# Editing a minibinder against ribosomal protein uS7c

The site on small ribosomal subunit protein uS7c from Pentapetalae posed a mixed chemical problem. Along one helical stretch, charged glutamates and arginines sat among alanine, valine and leucines, so a binder had to cover a greasy surface while accommodating the charges beside it.

Target sequence: MSRRGTLKIKRKKKTADPIFRKRLVMMVINRILKDGKKSAAYQIFYGAVKELKKKQKIKPLSLLRKAIQEVTPTIGVKGRRKGKATHQVPIEIPQRRGITLAICWLLRAARKRPGGNMALKFSSELMDAAKGRGGAIRKKEEAYRMAEANRVLALLR

Starting binder, 65 residues: MTTYEFIDSILSQVESKTKSPKLKRLAREQKKYLKEAEELGMSSSEAMKKFSKAVDGFIKVKEAE

This is the structural model for those sequences.
Amino acid sequence: MSRRGTLKIKRKKKTADPIFRKRLVMMVINRILKDGKKSAAYQIFYGAVKELKKKQKIKPLSLLRKAIQEVTPTIGVKGRRKGKATHQVPIEIPQRRGITLAICWLLRAARKRPGGNMALKFSSELMDAAKGRGGAIRKKEEAYRMAEANRVLALLR
Amino acid sequence: MTTYEFIDSILSQVESKTKSPKLKRLAREQKKYLKEAEELGMSSSEAMKKFSKAVDGFIKVKEAE
Repeated sequence: MSRRGTLKIKRKKKTADPIFRKRLVMMVINRILKDGKKSAAYQIFYGAVKELKKKQKIKPLSLLRKAIQEVTPTIGVKGRRKGKATHQVPIEIPQRRGITLAICWLLRAARKRPGGNMALKFSSELMDAAKGRGGAIRKKEEAYRMAEANRVLALLR
Repeated sequence: MTTYEFIDSILSQVESKTKSPKLKRLAREQKKYLKEAEELGMSSSEAMKKFSKAVDGFIKVKEAE
């Protein structure tokens, strides 16, 4: 355990780090299918990459990163017990957890899109998210509204 | 529900439920500002940022009381 021995620089090497890009891709693939059918999950993921290449002139993995960044929350709520009631209090979300939530929200929003082709649905959600649109962005905005509501309600208690 | 409707709902709760006359006045003023900003076309993202700053101000007033 080398908390103080080495640099924490790895947390600051975001966009150009090949290890981060591979890790991000695997995080997405691992959450596409619940039953661990990795081959099918790979087909869906790279099918979505292919669709992004056809429709966009920027690199698909750059678009994926941008979509995840746009959806990643930094503020959320946590239940806190006060007497018999549980109150929601705003908290800061660590980047790792925020990225995980963003990926889950993107995939959930993609699944809700009409049509049967998950690769197309996911590519569409990613394009929308990168532009600040789509179901995942709406979920993030909902979470932010709840966090602010709880800040205000605390003033009234 | 739109972002404007959400913010207005919260400000109305502050206005009606607070025992602080200062917070009641500030909430009322923020409702008026929000309505004017919506008419001028302020984006929902910008409205939410302004609301967050207003909430910071409400907290400071409450702490001073």

All structures and outcomes here were computed predictions of the interface, not measurements. Each round edited the parent, meaning the best design up to that point. Residues numbered above 65 belong to the target, and the rest to the binder.

## 1. V14T and F58G

In the parent, V14 on helix 1 grazed target V152 and L156, and F58 on helix 3 lay against L155. With both edits, predicted affinity fell sharply. No reliable binding pose emerged. Adding a hydroxyl and removing an aromatic ring probably weakened the nonpolar face, though neither edit was tested alone.

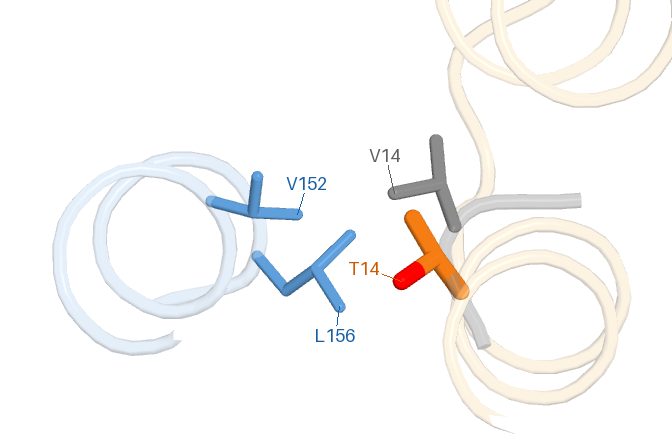
V14T laid onto the parent's pose near target V152 and L156, with the old side chain gray, the new one orange and target residues blue. In every panel, a dashed line is a polar contact in that particular model; the text goes by what most predictions agree on, which may be fewer bonds.

## 2. L23M and S45K

Neither L23 on helix 2 nor S45 on helix 3 touched the target consistently. The predicted verdict was an improved binder, and both edits were carried forward. M23 reached target L155, while K45 made no lasting contact. F6 picked up M146, Q13 picked up L153, F58 moved from L155 to V152, and I10 lost V152. Methionine's longer reach may have helped, but the pair shared the credit.

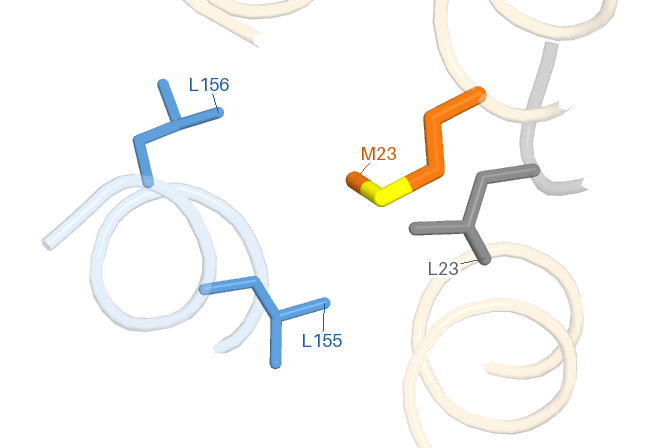
L23M beside target L155 and L156.

## 3. F51W

F51 on helix 3 rested on target E148 and A149. The computed verdict on tryptophan was strongly unfavorable. The complex could not be modelled with confidence, plausibly because the larger ring did not fit where the helices approached closely.

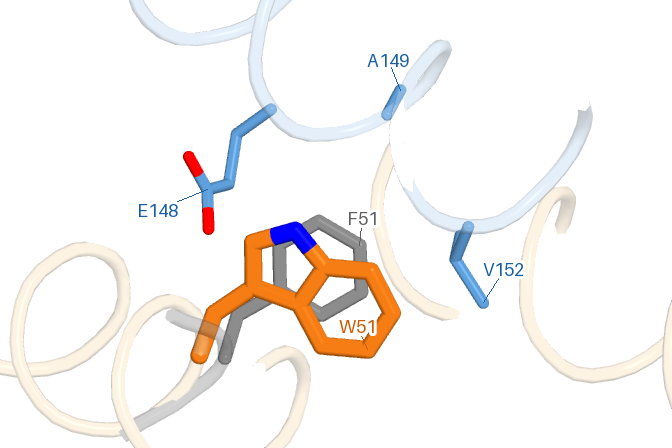
F51W laid onto the parent's pose near target E148, A149 and V152.

## 4. V55H and D56Y

On helix 3, V55 contacted target R151 and V152, and D56 formed a salt bridge with R151. The variant showed much poorer predicted binding and had no dependable pose. It gave up a charge pair and replaced a compact hydrophobe with a polar ring, and either loss could have been responsible.

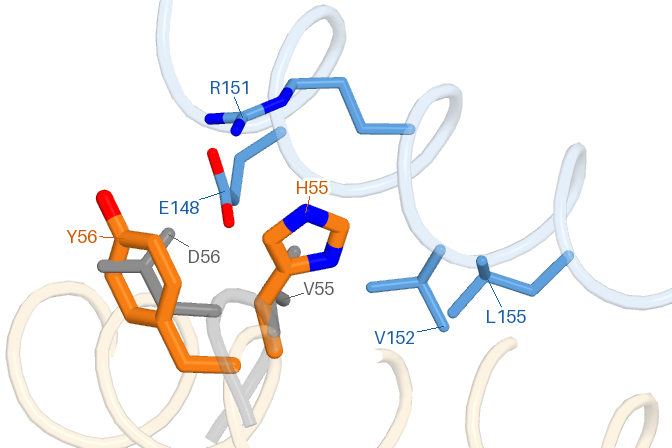
V55H and D56Y with target E148, R151, V152 and L155.

## 5. F6L

F6 on helix 1 spanned target R145, M146 and A149. With leucine there, modelled binding appeared greatly diminished. No convincing pose remained. Leucine was also hydrophobic, so the breadth and flatness of the ring probably mattered.

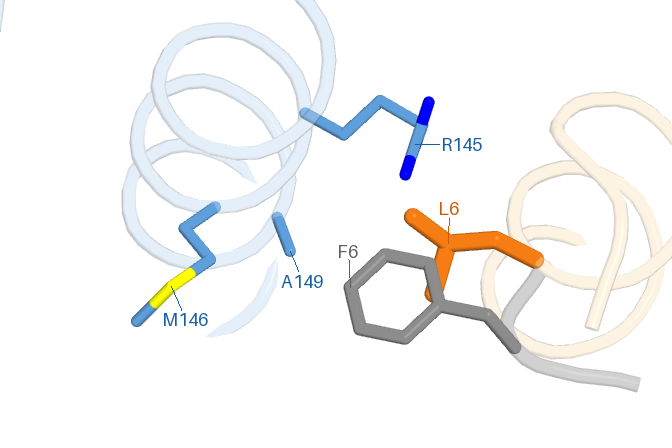
F6L beside target R145, M146 and A149.

## 6. I10Y

I10 on helix 1 sat against target A149. Tyrosine lowered predicted affinity by a wide margin. The binder had no well-defined placement, suggesting that a bulky ring with a polar tip did not suit this snug, nonpolar spot.

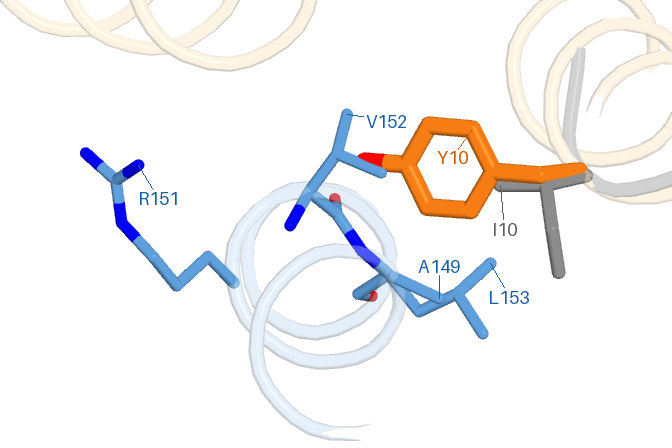
I10Y laid onto the parent's pose near target A149, R151, V152 and L153.

## 7. Q13R

Q13 on helix 1 leaned on target L153. Arginine gave an essentially equivalent binder in the prediction, and the parent was retained. R13 kept the contact. Both residues could presumably lay their methylene groups against the leucine while leaving a polar end in water.

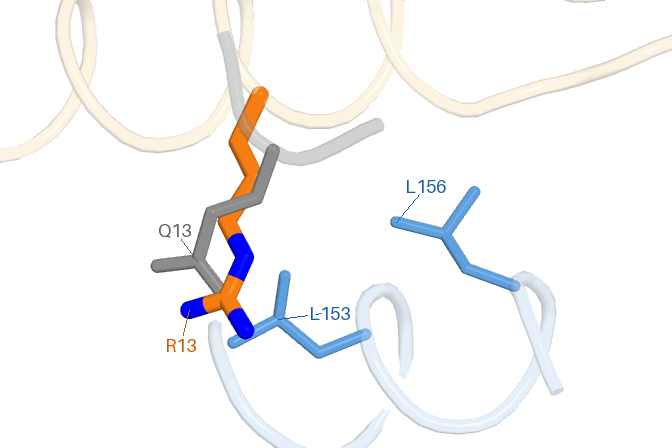
Q13R near target L153 and L156.

## 8. M48L

M48 on helix 3 touched target R145 and E148. The computed verdict was favorable, and the variant became the parent. L48 kept R145 and traded E148 for E141. Its branched, less flexible shape may have fitted better against the aliphatic stems of these charged residues.

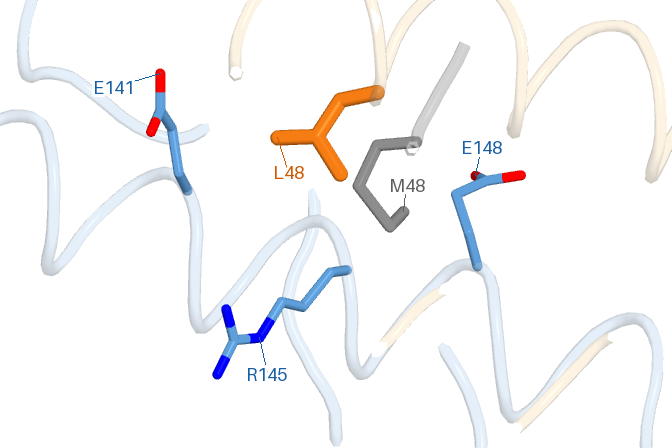
M48L among target E141, R145 and E148.

## 9. I10V and Q13M

I10 now contacted target A149 and L153, and Q13 also touched L153. The double variant showed far poorer predicted binding. It yielded no trustworthy pose. Shortening one side chain and removing the other's polar end may have disturbed their shared packing, but this round could not separate the two.

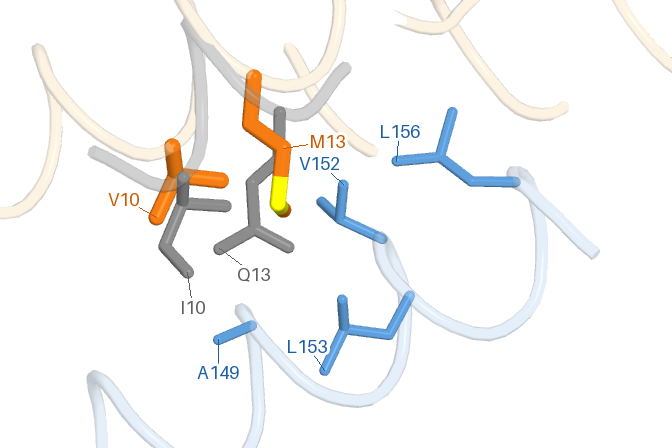
I10V and Q13M with target A149, V152, L153 and L156.

## 10. T18I and K45I

T18, in a loop, brushed target L156, while K45 had only faint contact with E70 and E141. With both isoleucines, predicted binding appeared largely unaffected, so neither was kept.

I18 settled against L155 and L156, and I45 against K140, E141 and Y144. S44 reached E141, and S52 gained a backbone hydrogen bond with R151. However, F6 lost M146, and I10 exchanged A149 and L153 for V152. Gains at the edges may have been offset by losses along helix 1.

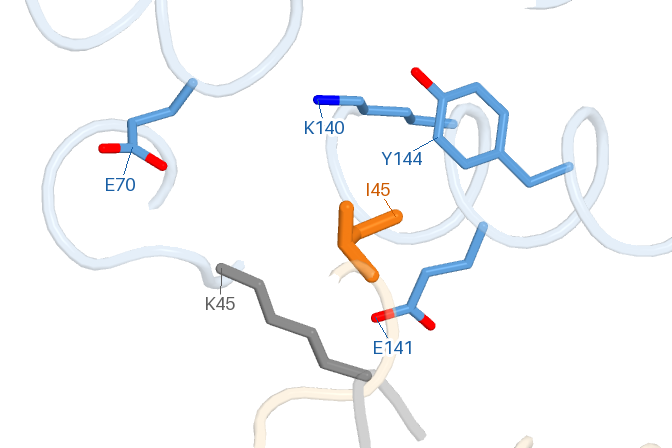
K45I with target E70, K140, E141 and Y144.

## 11. Q13L and L48V

Q13 lay on target L153, and L48 on E141 and R145. Together, the edits lowered predicted affinity steeply. No reliable complex was found. Valine may have been too short at 48, or position 13 may have needed its polar end, a possibility consistent with rounds 7 and 9.

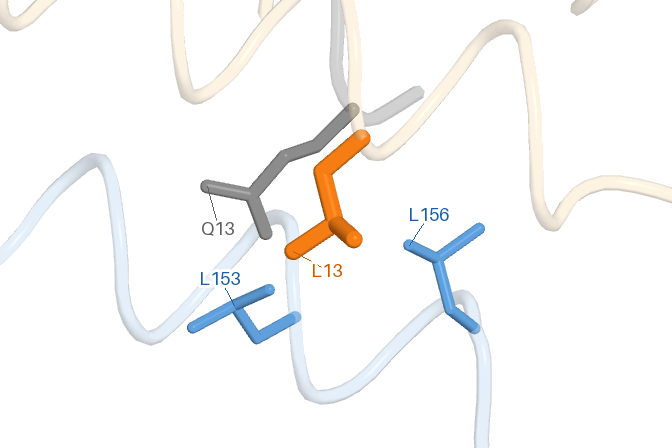
Q13L near target L153 and L156.

## 12. T3H

T3, near the start of helix 1, hydrogen-bonded to target R145. Histidine gave a greatly improved binder in the prediction and was carried forward. H3 hydrogen-bonded to both E141 and R145 and packed against them. Its ring, able to donate and accept hydrogen bonds, seemed well suited to bridging opposite charges. K45 also gained a salt bridge with E141 and a hydrogen bond to the backbone of target G132, so part of the benefit may have been indirect.

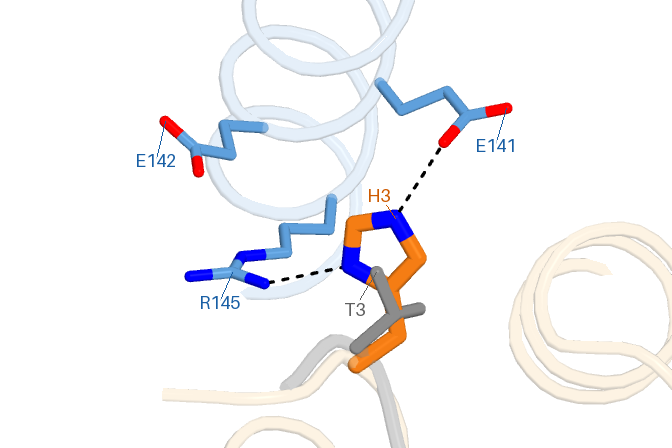
T3H with target E141, E142 and R145.

## 13. V14W

V14 now rested on target V152. The computed verdict on tryptophan was heavily unfavorable. The variant lacked a credible pose, probably because the indole was too large for the space between the helices.

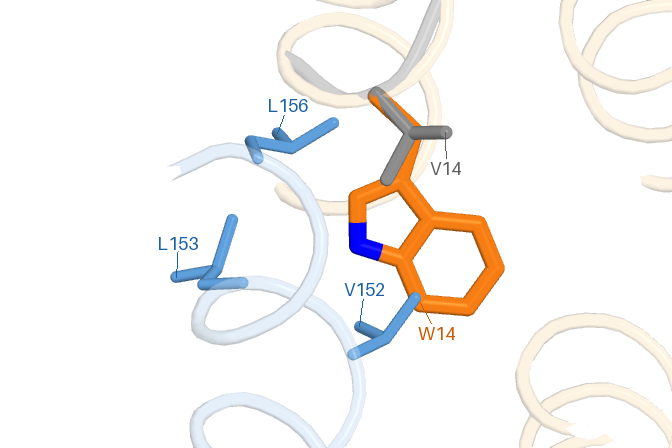
V14W laid onto the parent's pose near target V152, L153 and L156.

## 14. V14I

The same valine, in contact with target V152, was changed to isoleucine. Predicted binding was about unchanged, and the parent stayed. I14 kept V152 and added L156, but Q13 lost L153 and M23 lost L155. One extra carbon apparently fitted, though it redistributed the packing without a net gain.

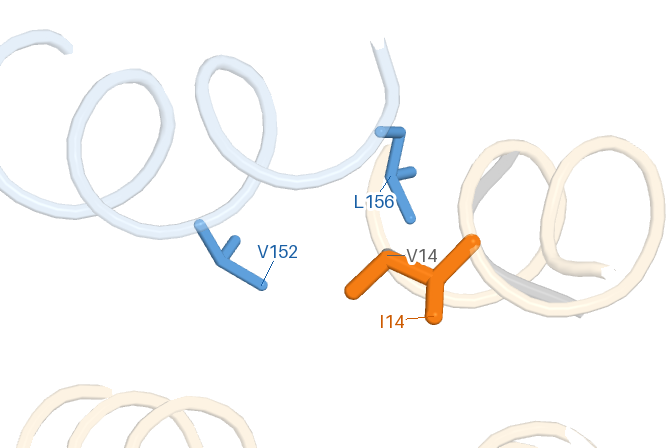
V14I beside target V152 and L156.

## 15. L48K

L48 lay against target E141. With lysine, modelled binding appeared severely diminished. No pose was predicted with confidence, despite the chance of pairing with the glutamate. K45 already filled that role, and another positive charge near target R145 may have been a poor substitute for nonpolar packing.

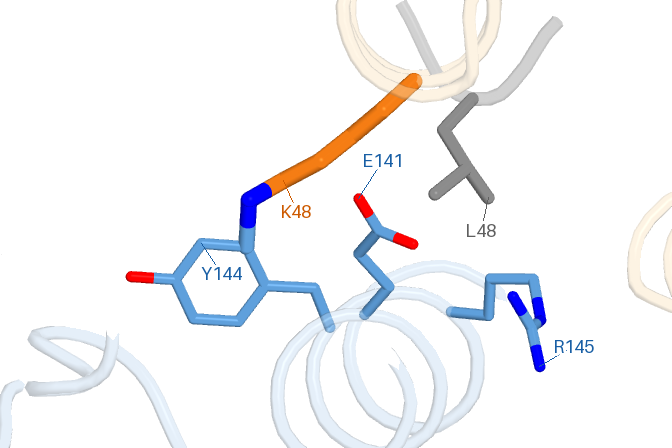
L48K among target E141, Y144 and R145.

## 16. I10V and M23L

I10 touched target A149 and L153, and M23 touched L155. Predicted affinity was neither clearly raised nor lowered, and the edits were not kept. V10 retained both contacts, L23 only skimmed L155, and V55 lost E148. Valine was thus tolerated at 10, which cast suspicion on Q13M in round 9, although the parent and accompanying edit differed. Methionine at 23 also seemed dispensable in this combination.

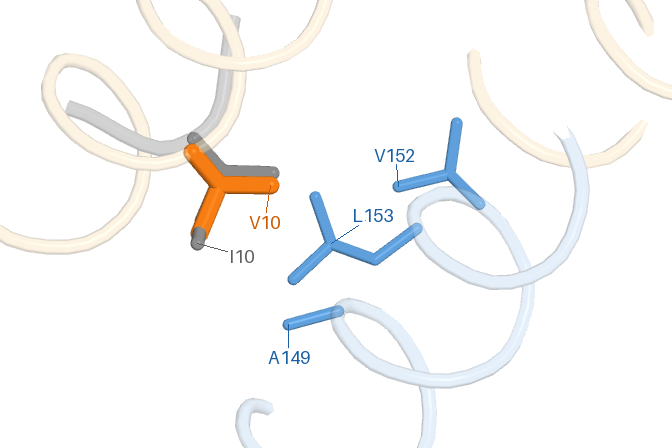
I10V with target A149, V152 and L153.

## The resulting design

The best design came from round 12 and carried T3H, L23M, S45K and M48L. Its interface was confidently modelled, and its predicted binding was far better than that of the starting binder.

Final sequence: MTHYEFIDSILSQVESKTKSPKMKRLAREQKKYLKEAEELGMSSKEALKKFSKAVDGFIKVKEAE

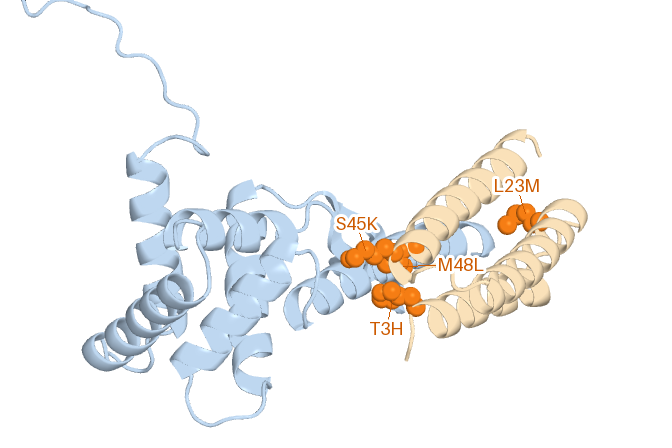
The final complex, with the target pale blue, the binder pale orange and side chains that differ from the start as orange spheres.

## What the predictions favored

Over target A149, V152, L153 and L155, the predictions favored closely sized hydrophobes. These were phenylalanine at binder positions 6 and 51, and isoleucine or valine at 10 and 14. V55, F58, I59, K62 and M23 completed the cover, though none was tested alone. Position 13 accepted glutamine or arginine.

Around target E141 and R145, they favored histidine at 3 to hydrogen-bond with both charges and leucine at 48 for packing, with K45 supplying a salt bridge. Farther along, S52 hydrogen-bonded to Y144 and E148, and D56 paired with R151.

The predictions argued most clearly against larger rings at 10, 14 and 51, leucine in place of the ring at 6, and lysine at 48. Paired edits also suggested caution about nonpolar residues at 13, stripping the side chain from 58, or giving up D56. Extra hydrophobic contacts at the edges brought no net predicted gain.